# A nanobody against a DUF4258 protein from Rhodospirillales

A leucine flanked by two aspartates marked this site: a hydrophobic side chain on an otherwise acidic loop, next to a helix and a few strand residues. The target was a DUF4258 domain-containing protein from Rhodospirillales, possibly just one domain of it, and the binder was a nanobody (VHH).

Target: MYEDEAETIRTMMRARARIIYSKHADRERMPEREITDRDVRTVLETCLEITQIRENDQGPVWSVEGHDLDGRRLRICVAVKARRNIVIVVTTIELK

Starting nanobody: EVQLVESGGGLVQAGGSLRLSCVASGITLKDLLLAWYRQPPGNERDWVATIYRGETRYADSVKGRFTVSRDNAKNTLYLQMNSLEPEDTATYYCWDGINNIWGQGTLVTVSS

Folding the sequences together gives this model.
């Protein structure tokens, strides 16, 4: 659906984008679902699709979906700072 | 045209072994996110194993019995299945997780 944005995130990850995790993602969602940094990197690197882009107070948030190494389908909600090659992980969600 | 074609399925006795192959054409497997899934009769498709670059992962139900590997020279993904059990009966599919491409499947039947 958002194929240009999907290619943007794949390109950023190939260029070794820095990942910054929000407190919510790092301290709550990731431990709750046993989602690791490696899982997040895999989903972002291999981005299957972006299903939604929604605006919040701090700019657009992209819903990146894909599979981790353990066969789980995940949604990684990110704010993208393409100029600085930074991806900010806002939250993580395990999908069924 | 990109195609993944599985082969190597068949009927095997419990305790036996099979090696499945997935040959790719139109795409190079080397750096892809690749996986095997299986669909038991009348059930949903279940994840079995993943290989991504140098990393492999396995579902708990197959750990220690199944091995996923890739031969880049032959552009082929493999699943070595040992100590097969009747519960391993399923159609096995290879999957390219980057391009979301599935093979057509190969049937494995494990009799007791």
């Amino acid at each position: 659906m958002y194929e240009d944005e999907a290619e943007t995130i794949r390109t950023m990850m190939r260029a070794r984008a820095r990942i910054i995790y929000s407190k919510h993602a790092d301290r709550e969602r990731m431990p709750e679902r046993e989602i690791t940094d490696r899982d997040v990197r895999t989903v972002l690197e291999t981005c299957l699709e972006i299903t939604q882009i929604r605006e919040n107070d701090q700019g657009p948030v992209w819903s990146v979906e894909g599979h981790d190494l353990d066969g789980r389908r995940l949604r990684i909600c990110v704010a993208v700072k393409a100029r600085r090659n930074i991806v900010i992980v806002v939250t993580t969600i395990e999908l069924k | 045209e990109v195609q993944l074609v599985e082969s190597g399925g068949g009927l095997v006795q419990a305790g036996g072994s099979l090696r499945l192959s997935c040959v790719a054409s139109g795409i190079t497997l080397k750096d892809l996110l690749l996986a095997w899934y299986r669909q038991p009769p009348g059930n949903e498709r279940d994840w079995v194993a993943t290989i991504y670059r140098g990393e492999t992962r396995y579902a708990d139900s197959v750990k220690g019995r199944f091995t996923v590997s890739r031969d880049n020279a032959k552009n082929t993904l493999y699943l070595q299945m040992n100590s097969l059990e009747p519960e391993d009966t399923a159609t096995y599919y290879c999957w390219d997780g980057i391009n979301n491409i599935w093979g057509q499947g190969t049937l494995v039947t494990v009799s007791s």

All structures and outcomes here came from prediction, and none from measurement. Numbering ran sequentially along each chain, without an antibody scheme. Each design was built on and compared with the best one so far, called the reference, and all substitutions were in the binder.

The target's loop leucine was Leu69, with Asp70 beside it. A helix supplied Arg38, Thr42, Glu45 and Thr46, and strands supplied Leu48, Gly66, His67, Asp68 and Gly71. In the starting model, the binder's CDR2 spanned the helix and loop, CDR1 touched Thr46, and CDR3 lay against Thr46, Leu48 and His67. Framework residue Trp47 rested on the target's Asp70 and Gly71.

## The helix face around Thr42 and Thr46

Design 1 made L33Y in CDR1, where the leucine had packed against the target's Thr46. It ranked higher and became the reference. Tyr33 covered both Thr42 and Thr46 and hydrogen-bonded to the backbone of Asp68, so its longer, polar-tipped side chain probably helped by linking the helix to the strand. Elsewhere in the binder, Arg53 gained a salt bridge to the target's Glu45, while Thr50 lost its packing and backbone hydrogen bond with Leu69.

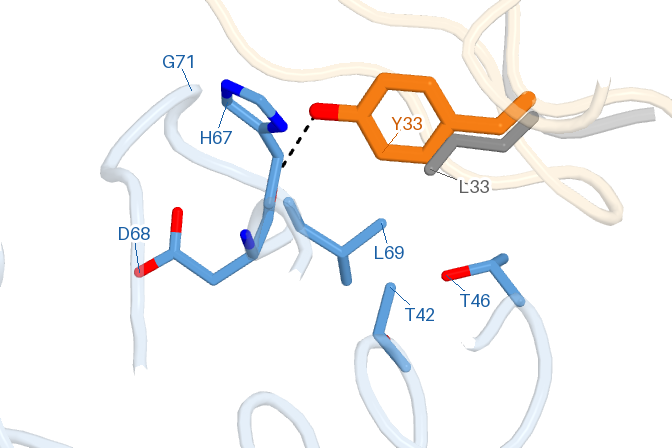
L33Y near the target's Thr42, Thr46, Asp68 and Leu69, with the old side chain in gray, the new one in orange and target residues in blue. Throughout, dashed lines are the polar contacts of just the one model drawn; the text goes by what most predictions agree on, which may be fewer bonds.

Design 2 tried Y52P in CDR2. Tyr52 had packed on the target's Thr42, Thr46 and Leu69 and hydrogen-bonded to Glu45. The substitution was predicted to be severely damaging, and no reliable binding geometry emerged. Proline offered neither the ring's reach nor its hydroxyl, and it may also have strained the CDR2 backbone.

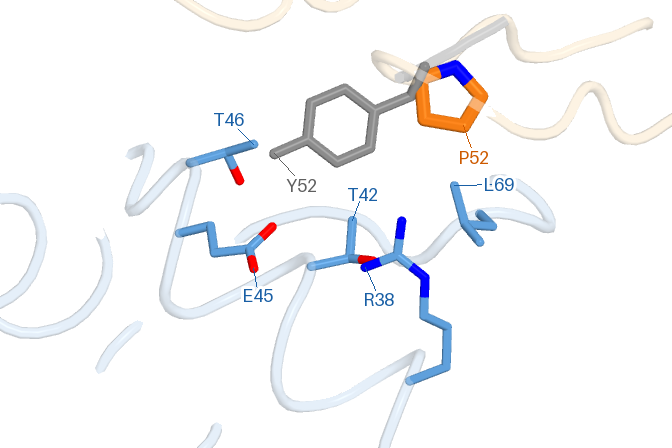
Y52P laid onto the reference pose, near the target's Thr42, Glu45, Thr46 and Leu69.

Design 3 paired Y52N with W95T, replacing that same tyrosine and a CDR3 tryptophan that lay against the target's Leu48 and His67. It ranked far lower, with no dependable model of the complex. Exchanging two large aromatics for small polar residues probably left gaps on both sides of the site, though their shares could not be separated.

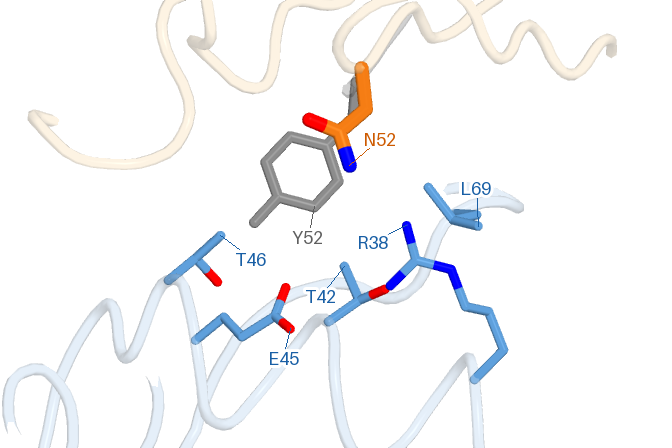
Y52N laid onto the reference pose, beside the target's Thr42, Glu45, Thr46 and Leu69.

In design 4, Y33P replaced the tyrosine linking the target's Thr42 and Thr46 to the Asp68 backbone. The calculation strongly disfavored it and could not place the binder with confidence. Since the original leucine had supported a bound pose without that hydrogen bond, proline's short reach or its backbone constraint was the likelier problem.

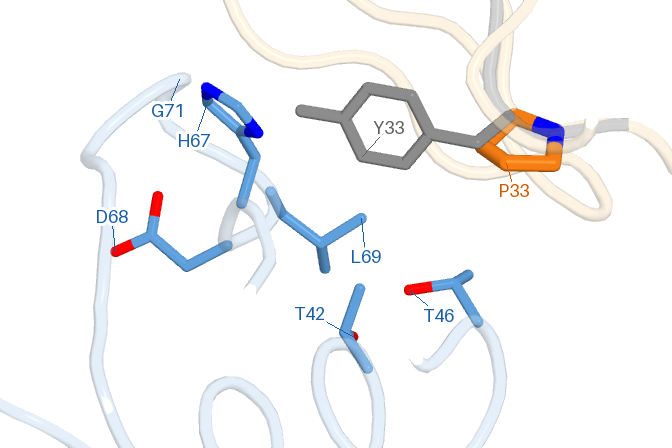
Y33P laid onto the reference pose, near the target's Thr42, Thr46 and Asp68.

Design 5 combined Y52F with G97T and N100L in CDR3. Tyr52 had held the target's helix and Leu69, Gly97 had grazed Leu48, and Asn100 had packed against it. Together they were predicted to destabilize the complex greatly, and the pose was uncertain. Phenylalanine kept the ring but could not hydrogen-bond to Glu45. That was one plausible cost, but the CDR3 substitutions could equally have been responsible.

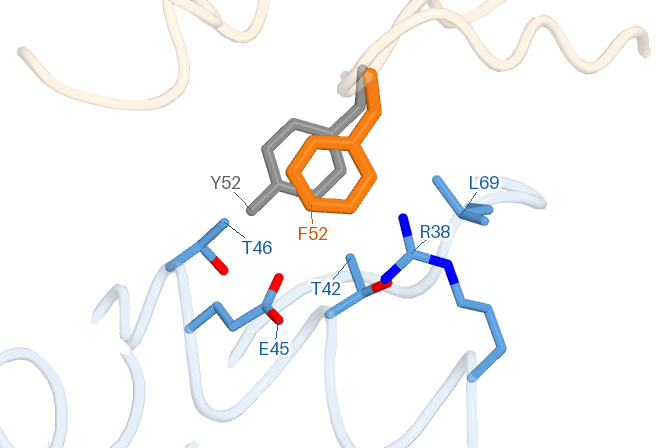
Y52F laid onto the reference pose, facing the target's Thr42, Glu45, Thr46 and Leu69.

Design 6 made Y52E and R53L, changing the binder's tyrosine and arginine that both engaged the target's Glu45. It ranked far below the reference and gave no trustworthy pose. The pair removed aromatic packing and a salt bridge while bringing a negative charge toward Glu45, any of which might have hurt.

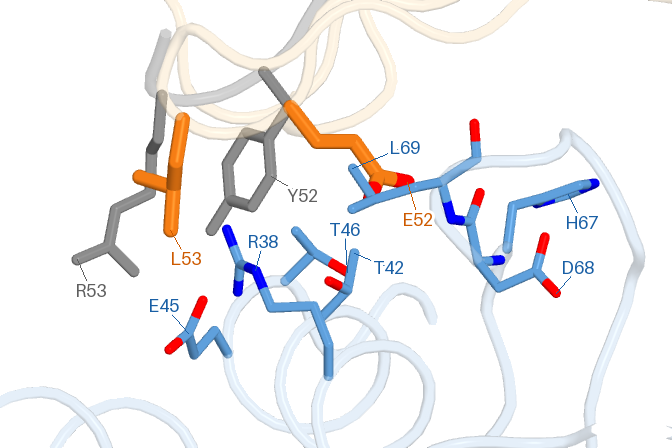
Y52E and R53L laid onto the reference pose, near the target's Arg38, Thr42, Glu45, Thr46 and Leu69.

Design 7 carried Y33N, R53F and I98T. Tyr33 had contacted the target's threonines and Asp68, Arg53 had paired with Glu45, and Ile98 in CDR3 had rested on Thr46. The combination was predicted to be highly damaging, leaving the interface unresolved. Asparagine was probably too short to do the tyrosine's job, but nothing isolated it from the other substitutions.

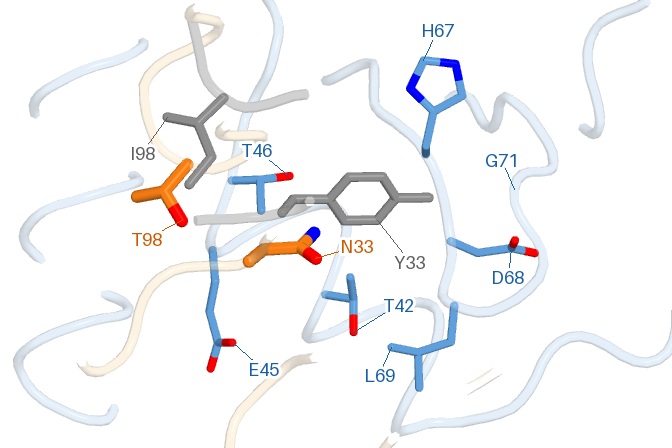
Y33N and I98T around the target's Thr42, Glu45, Thr46 and Asp68.

## The charged residues Asp70, Arg38 and Glu45

Design 8 made the conservative substitution R57K in CDR2. Arg57 had packed on the target's Leu69 and formed a salt bridge with Asp70. The calculation disfavored the change. Lys57 kept the packing but lost the salt bridge, suggesting that positive charge alone was not enough. Arginine's longer side chain and broad guanidinium group probably reached the carboxylate more easily.

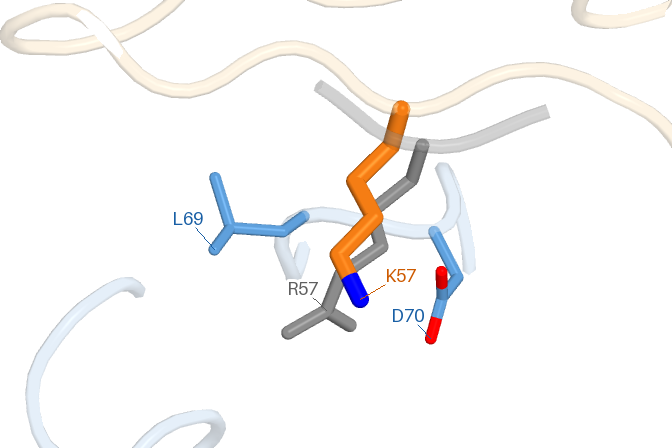
R57K beside the target's Leu69 and Asp70.

Design 9 combined R53D and I98N, replacing the arginine paired with the target's Glu45 and the isoleucine on Thr46. It ranked far higher, and both substitutions were carried forward into the new reference. Asp53 packed against Arg38 and formed a salt bridge with it, although it also sat near the like charge of Glu45. Asn98 still packed on Thr46, and the binder's Tyr33 added packing on Asp68. The new charge pair might have helped, as might a polar residue at position 98, but this design could not divide the credit.

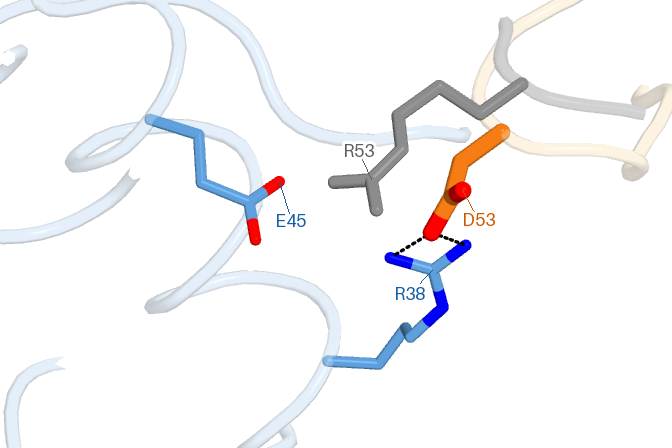
R53D near the target's Arg38 and Glu45.

Design 10 tried R57M with N99R. Arg57 had engaged the target's Leu69 and Asp70, while Asn99 in CDR3 had only brushed Leu48. The pair was predicted to destabilize the complex severely, and no convincing pose was found. Methionine could not form the Asp70 salt bridge, which fitted the lysine result, and the bulky Arg99 may have added a penalty of its own.

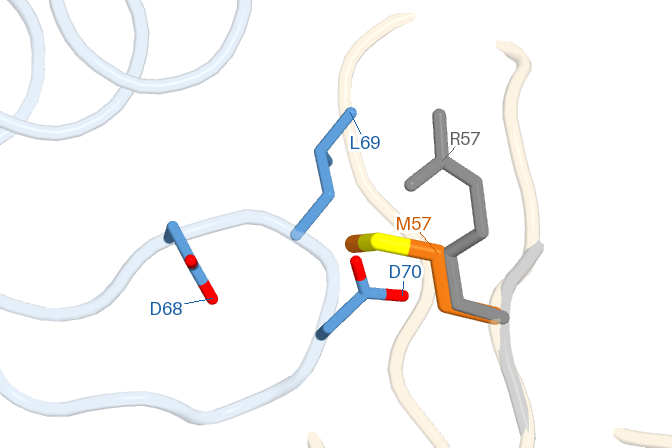
R57M laid onto the reference pose, by the target's Asp68, Leu69 and Asp70.

Design 11 made Y33N, D53W and N100I. In this reference, Tyr33 lay against the target's Thr42, Thr46, His67 and Asp68, Asp53 paired with Arg38, and Asn100 packed on Leu48. The design was heavily disfavored by the calculation and had no well-defined binding mode. Shortening Tyr33 was again a suspect, though the large tryptophan and branched isoleucine could also have disturbed the fit.

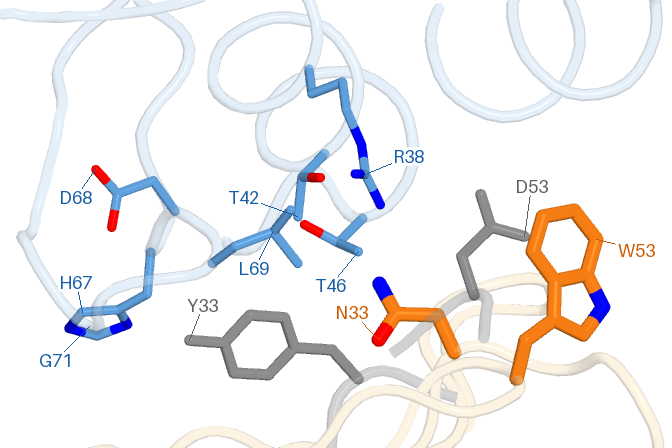
Y33N and D53W near the target's Arg38, Thr42, Thr46, His67 and Asp68.

## Around Leu69 and Leu48

Design 12 made T50I alone. This CDR2 threonine had only lightly touched the target's Leu69 and Gly71. The substitution was predicted to be very damaging, and the binder could not be positioned reliably. Such light contacts did not explain so large a loss. The position may have lacked room for isoleucine, or needed the hydroxyl near the loop backbone, to which Thr50 had hydrogen-bonded in the starting model.

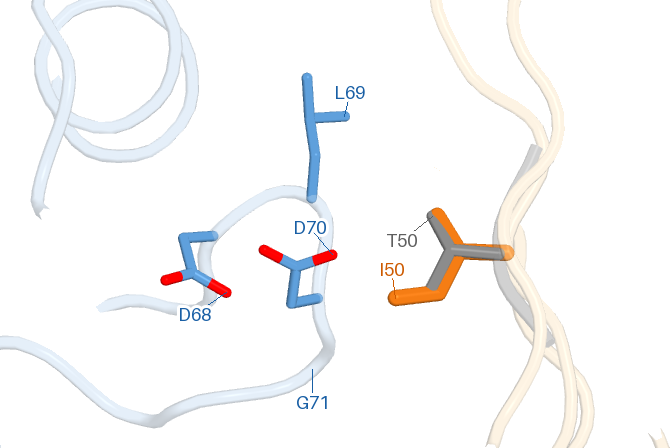
T50I next to the target's Asp68, Leu69, Asp70 and Gly71.

Design 13 paired T50V with N100L, changing the same threonine and the asparagine on the target's Leu48. It ranked much lower, again without a credible pose. Valine is nearly the size of threonine, so the result hinted that the hydroxyl mattered. However, N100L had also been part of the strongly disfavored design 5 and might have been enough by itself.

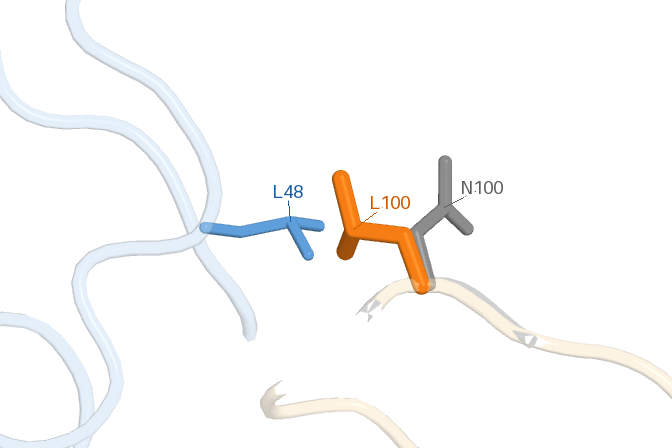
N100L laid onto the reference pose, beside the target's Leu48.

Design 14 combined W95T and G97F in CDR3. Trp95 had packed on the target's Leu48 and His67, and Gly97 had skimmed Thr46 and Leu48. The calculation strongly disfavored the pair and settled on no clear complex. A ring at position 97 apparently could not stand in for the tryptophan, or else did not fit there itself.

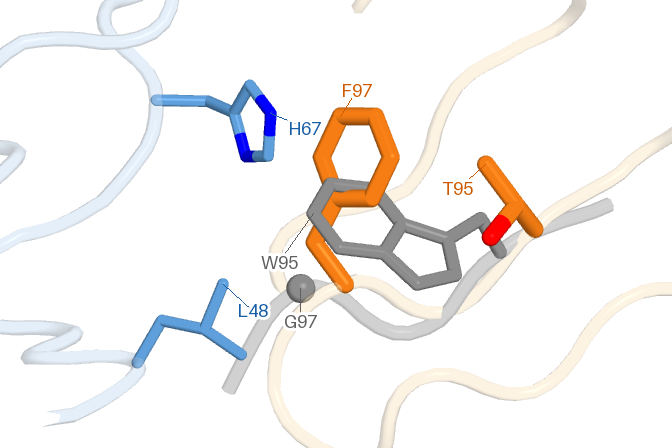
G97F and W95T by the target's Leu48 and His67.

## The two ends of the helix and the His67 strand

Design 15 reversed a charge with D53K, where the aspartate had paired with the target's Arg38. It was predicted to be tolerated, ranking about level with the reference, which stayed unchanged. Lys53 formed a salt bridge with Glu45 instead. With opposite charges nearby on the helix, either sign could apparently find a partner. This also suggested that the gain in design 9 had not depended on the Arg38 salt bridge, and that I98N may have contributed.

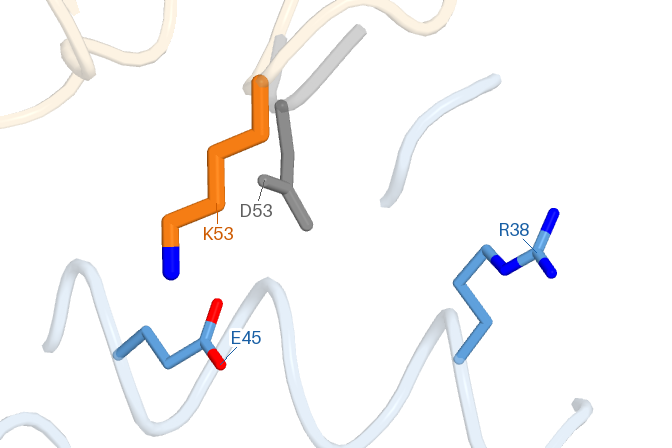
D53K near the target's Arg38 and Glu45.

Design 16 made Y33L and N98R, restoring leucine where tyrosine had linked the target's helix and strand, and replacing the asparagine on Thr46. It ranked lower. Leu33 packed on Thr46 and His67 but missed Thr42 and Asp68. Arg98 kept the Thr46 contact, packed on the target's Arg10 and formed a salt bridge with Glu7, but came close to the positive charges of Arg10 and Arg14.

The binder's Thr50 regained its packing and hydrogen bond with Leu69, while Asp53 lost packing on Arg38 and Trp95 lost it on Leu48. Design 1 suggested that giving up the tyrosine explained some of the drop, and repulsion may have offset the new salt bridge.

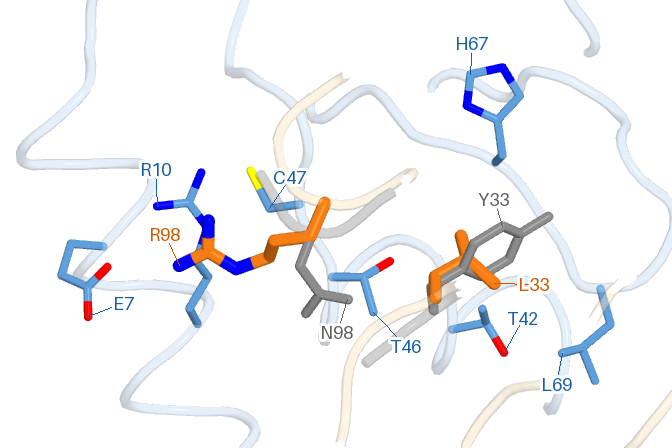
Y33L and N98R near the target's Glu7, Arg10, Thr42, Thr46 and His67.

Design 17 combined D53L, E55D and G97Q. The binder's Asp53 and Glu55, both in CDR2, had formed salt bridges with the target's Arg38, and Gly97 had made only glancing contact with Thr46 and Leu48. The set was predicted to be advantageous and became the reference.

Leu53 made no persistent contact, while Asp55 kept the Arg38 salt bridge and packed on Leu69. Gln97 packed on Leu48, Gly66 and His67 and hydrogen-bonded to Thr46 and the His67 backbone. A flexible side chain ending in an amide plausibly suited this partly polar space. It offered the most visible explanation for the gain, but was never tried alone.

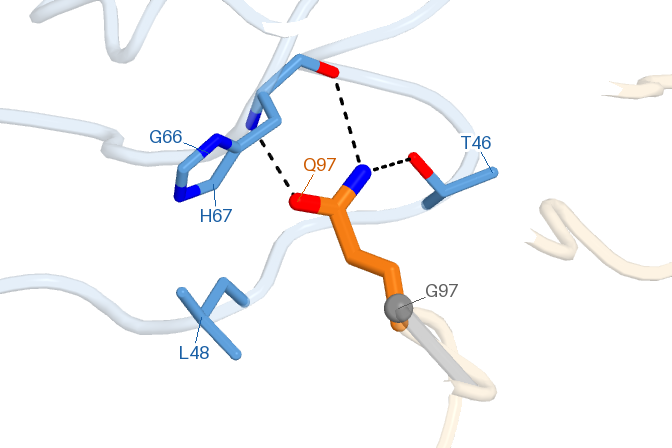
G97Q among the target's Thr46, Leu48, Gly66 and His67.

Design 18 made L53E, at a position where leucine had no lasting contact with the target. It was predicted to destabilize the complex and was not kept. Glu53 found no steady partner either, but the binder's Tyr33 shifted. It lost its contacts with His67 and Asp68, packed on Glu45 and hydrogen-bonded to Arg38 and Glu45. Losing the link to the strand was a plausible cost, although the contacts did not reveal why glutamate caused the shift.

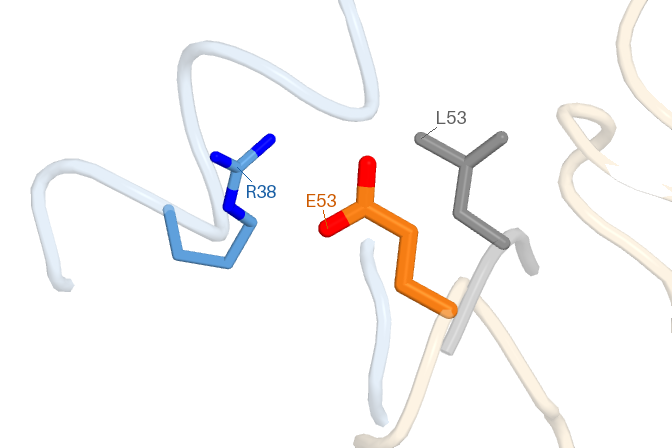
L53E with the target's Arg38.

## What the predictions favored at this site

Design 17 was the best overall. It ranked far above the starting nanobody and had a confidently predicted interface, carrying L33Y, R53L, E55D, G97Q and I98N.

Final nanobody: EVQLVESGGGLVQAGGSLRLSCVASGITLKDLYLAWYRQPPGNERDWVATIYLGDTRYADSVKGRFTVSRDNAKNTLYLQMNSLEPEDTATYYCWDQNNNIWGQGTLVTVSS

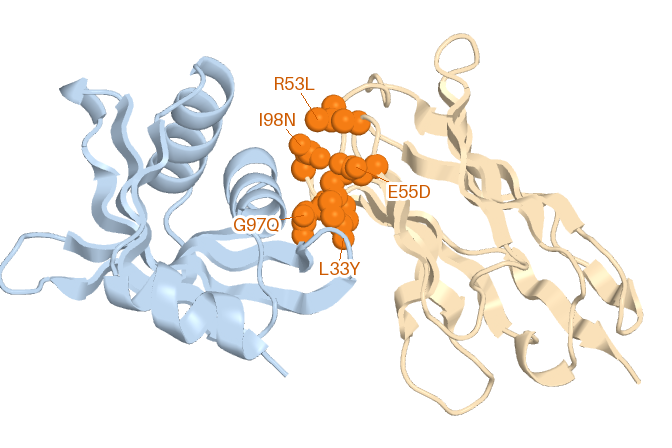
The whole final complex, with the target in pale blue, the binder in pale orange and side chains that differ from the start as orange spheres.

The predictions favored aromatic side chains with polar tips over the target's Thr42 and Thr46. The binder's Tyr33 reached from there to the Asp68 backbone, and Tyr52 joined Glu45 to Leu69. Every design that replaced either tyrosine ranked lower, though most carried other substitutions too.

At the target's loop, the calculation preferred arginine at binder position 57, lying on Leu69 and pairing with Asp70, and threonine at position 50. Framework Trp47 covered Asp70 and Gly71, and Asp55 supplied an acidic partner for Arg38. Position 53 accepted several chemistries and needed no salt bridge, although glutamate was disfavored there.

Along the target's Thr46, Leu48 and His67, the favored arrangement was Trp95 together with the amides of Gln97, Asn98 and Asn100. Framework Tyr37 also hydrogen-bonded to His67. The evidence for these positions was weaker, since none was changed alone.

The clearest things to avoid, according to the predictions, were proline at 33 or 52, isoleucine at 50 and lysine at 57. Combinations that shrank Trp95, put a hydrophobic residue at 100 or brought arginine at 98 toward the target's Arg10 and Arg14 were also disfavored. Overall, the models favored side chains that both packed on this surface and met its polar groups.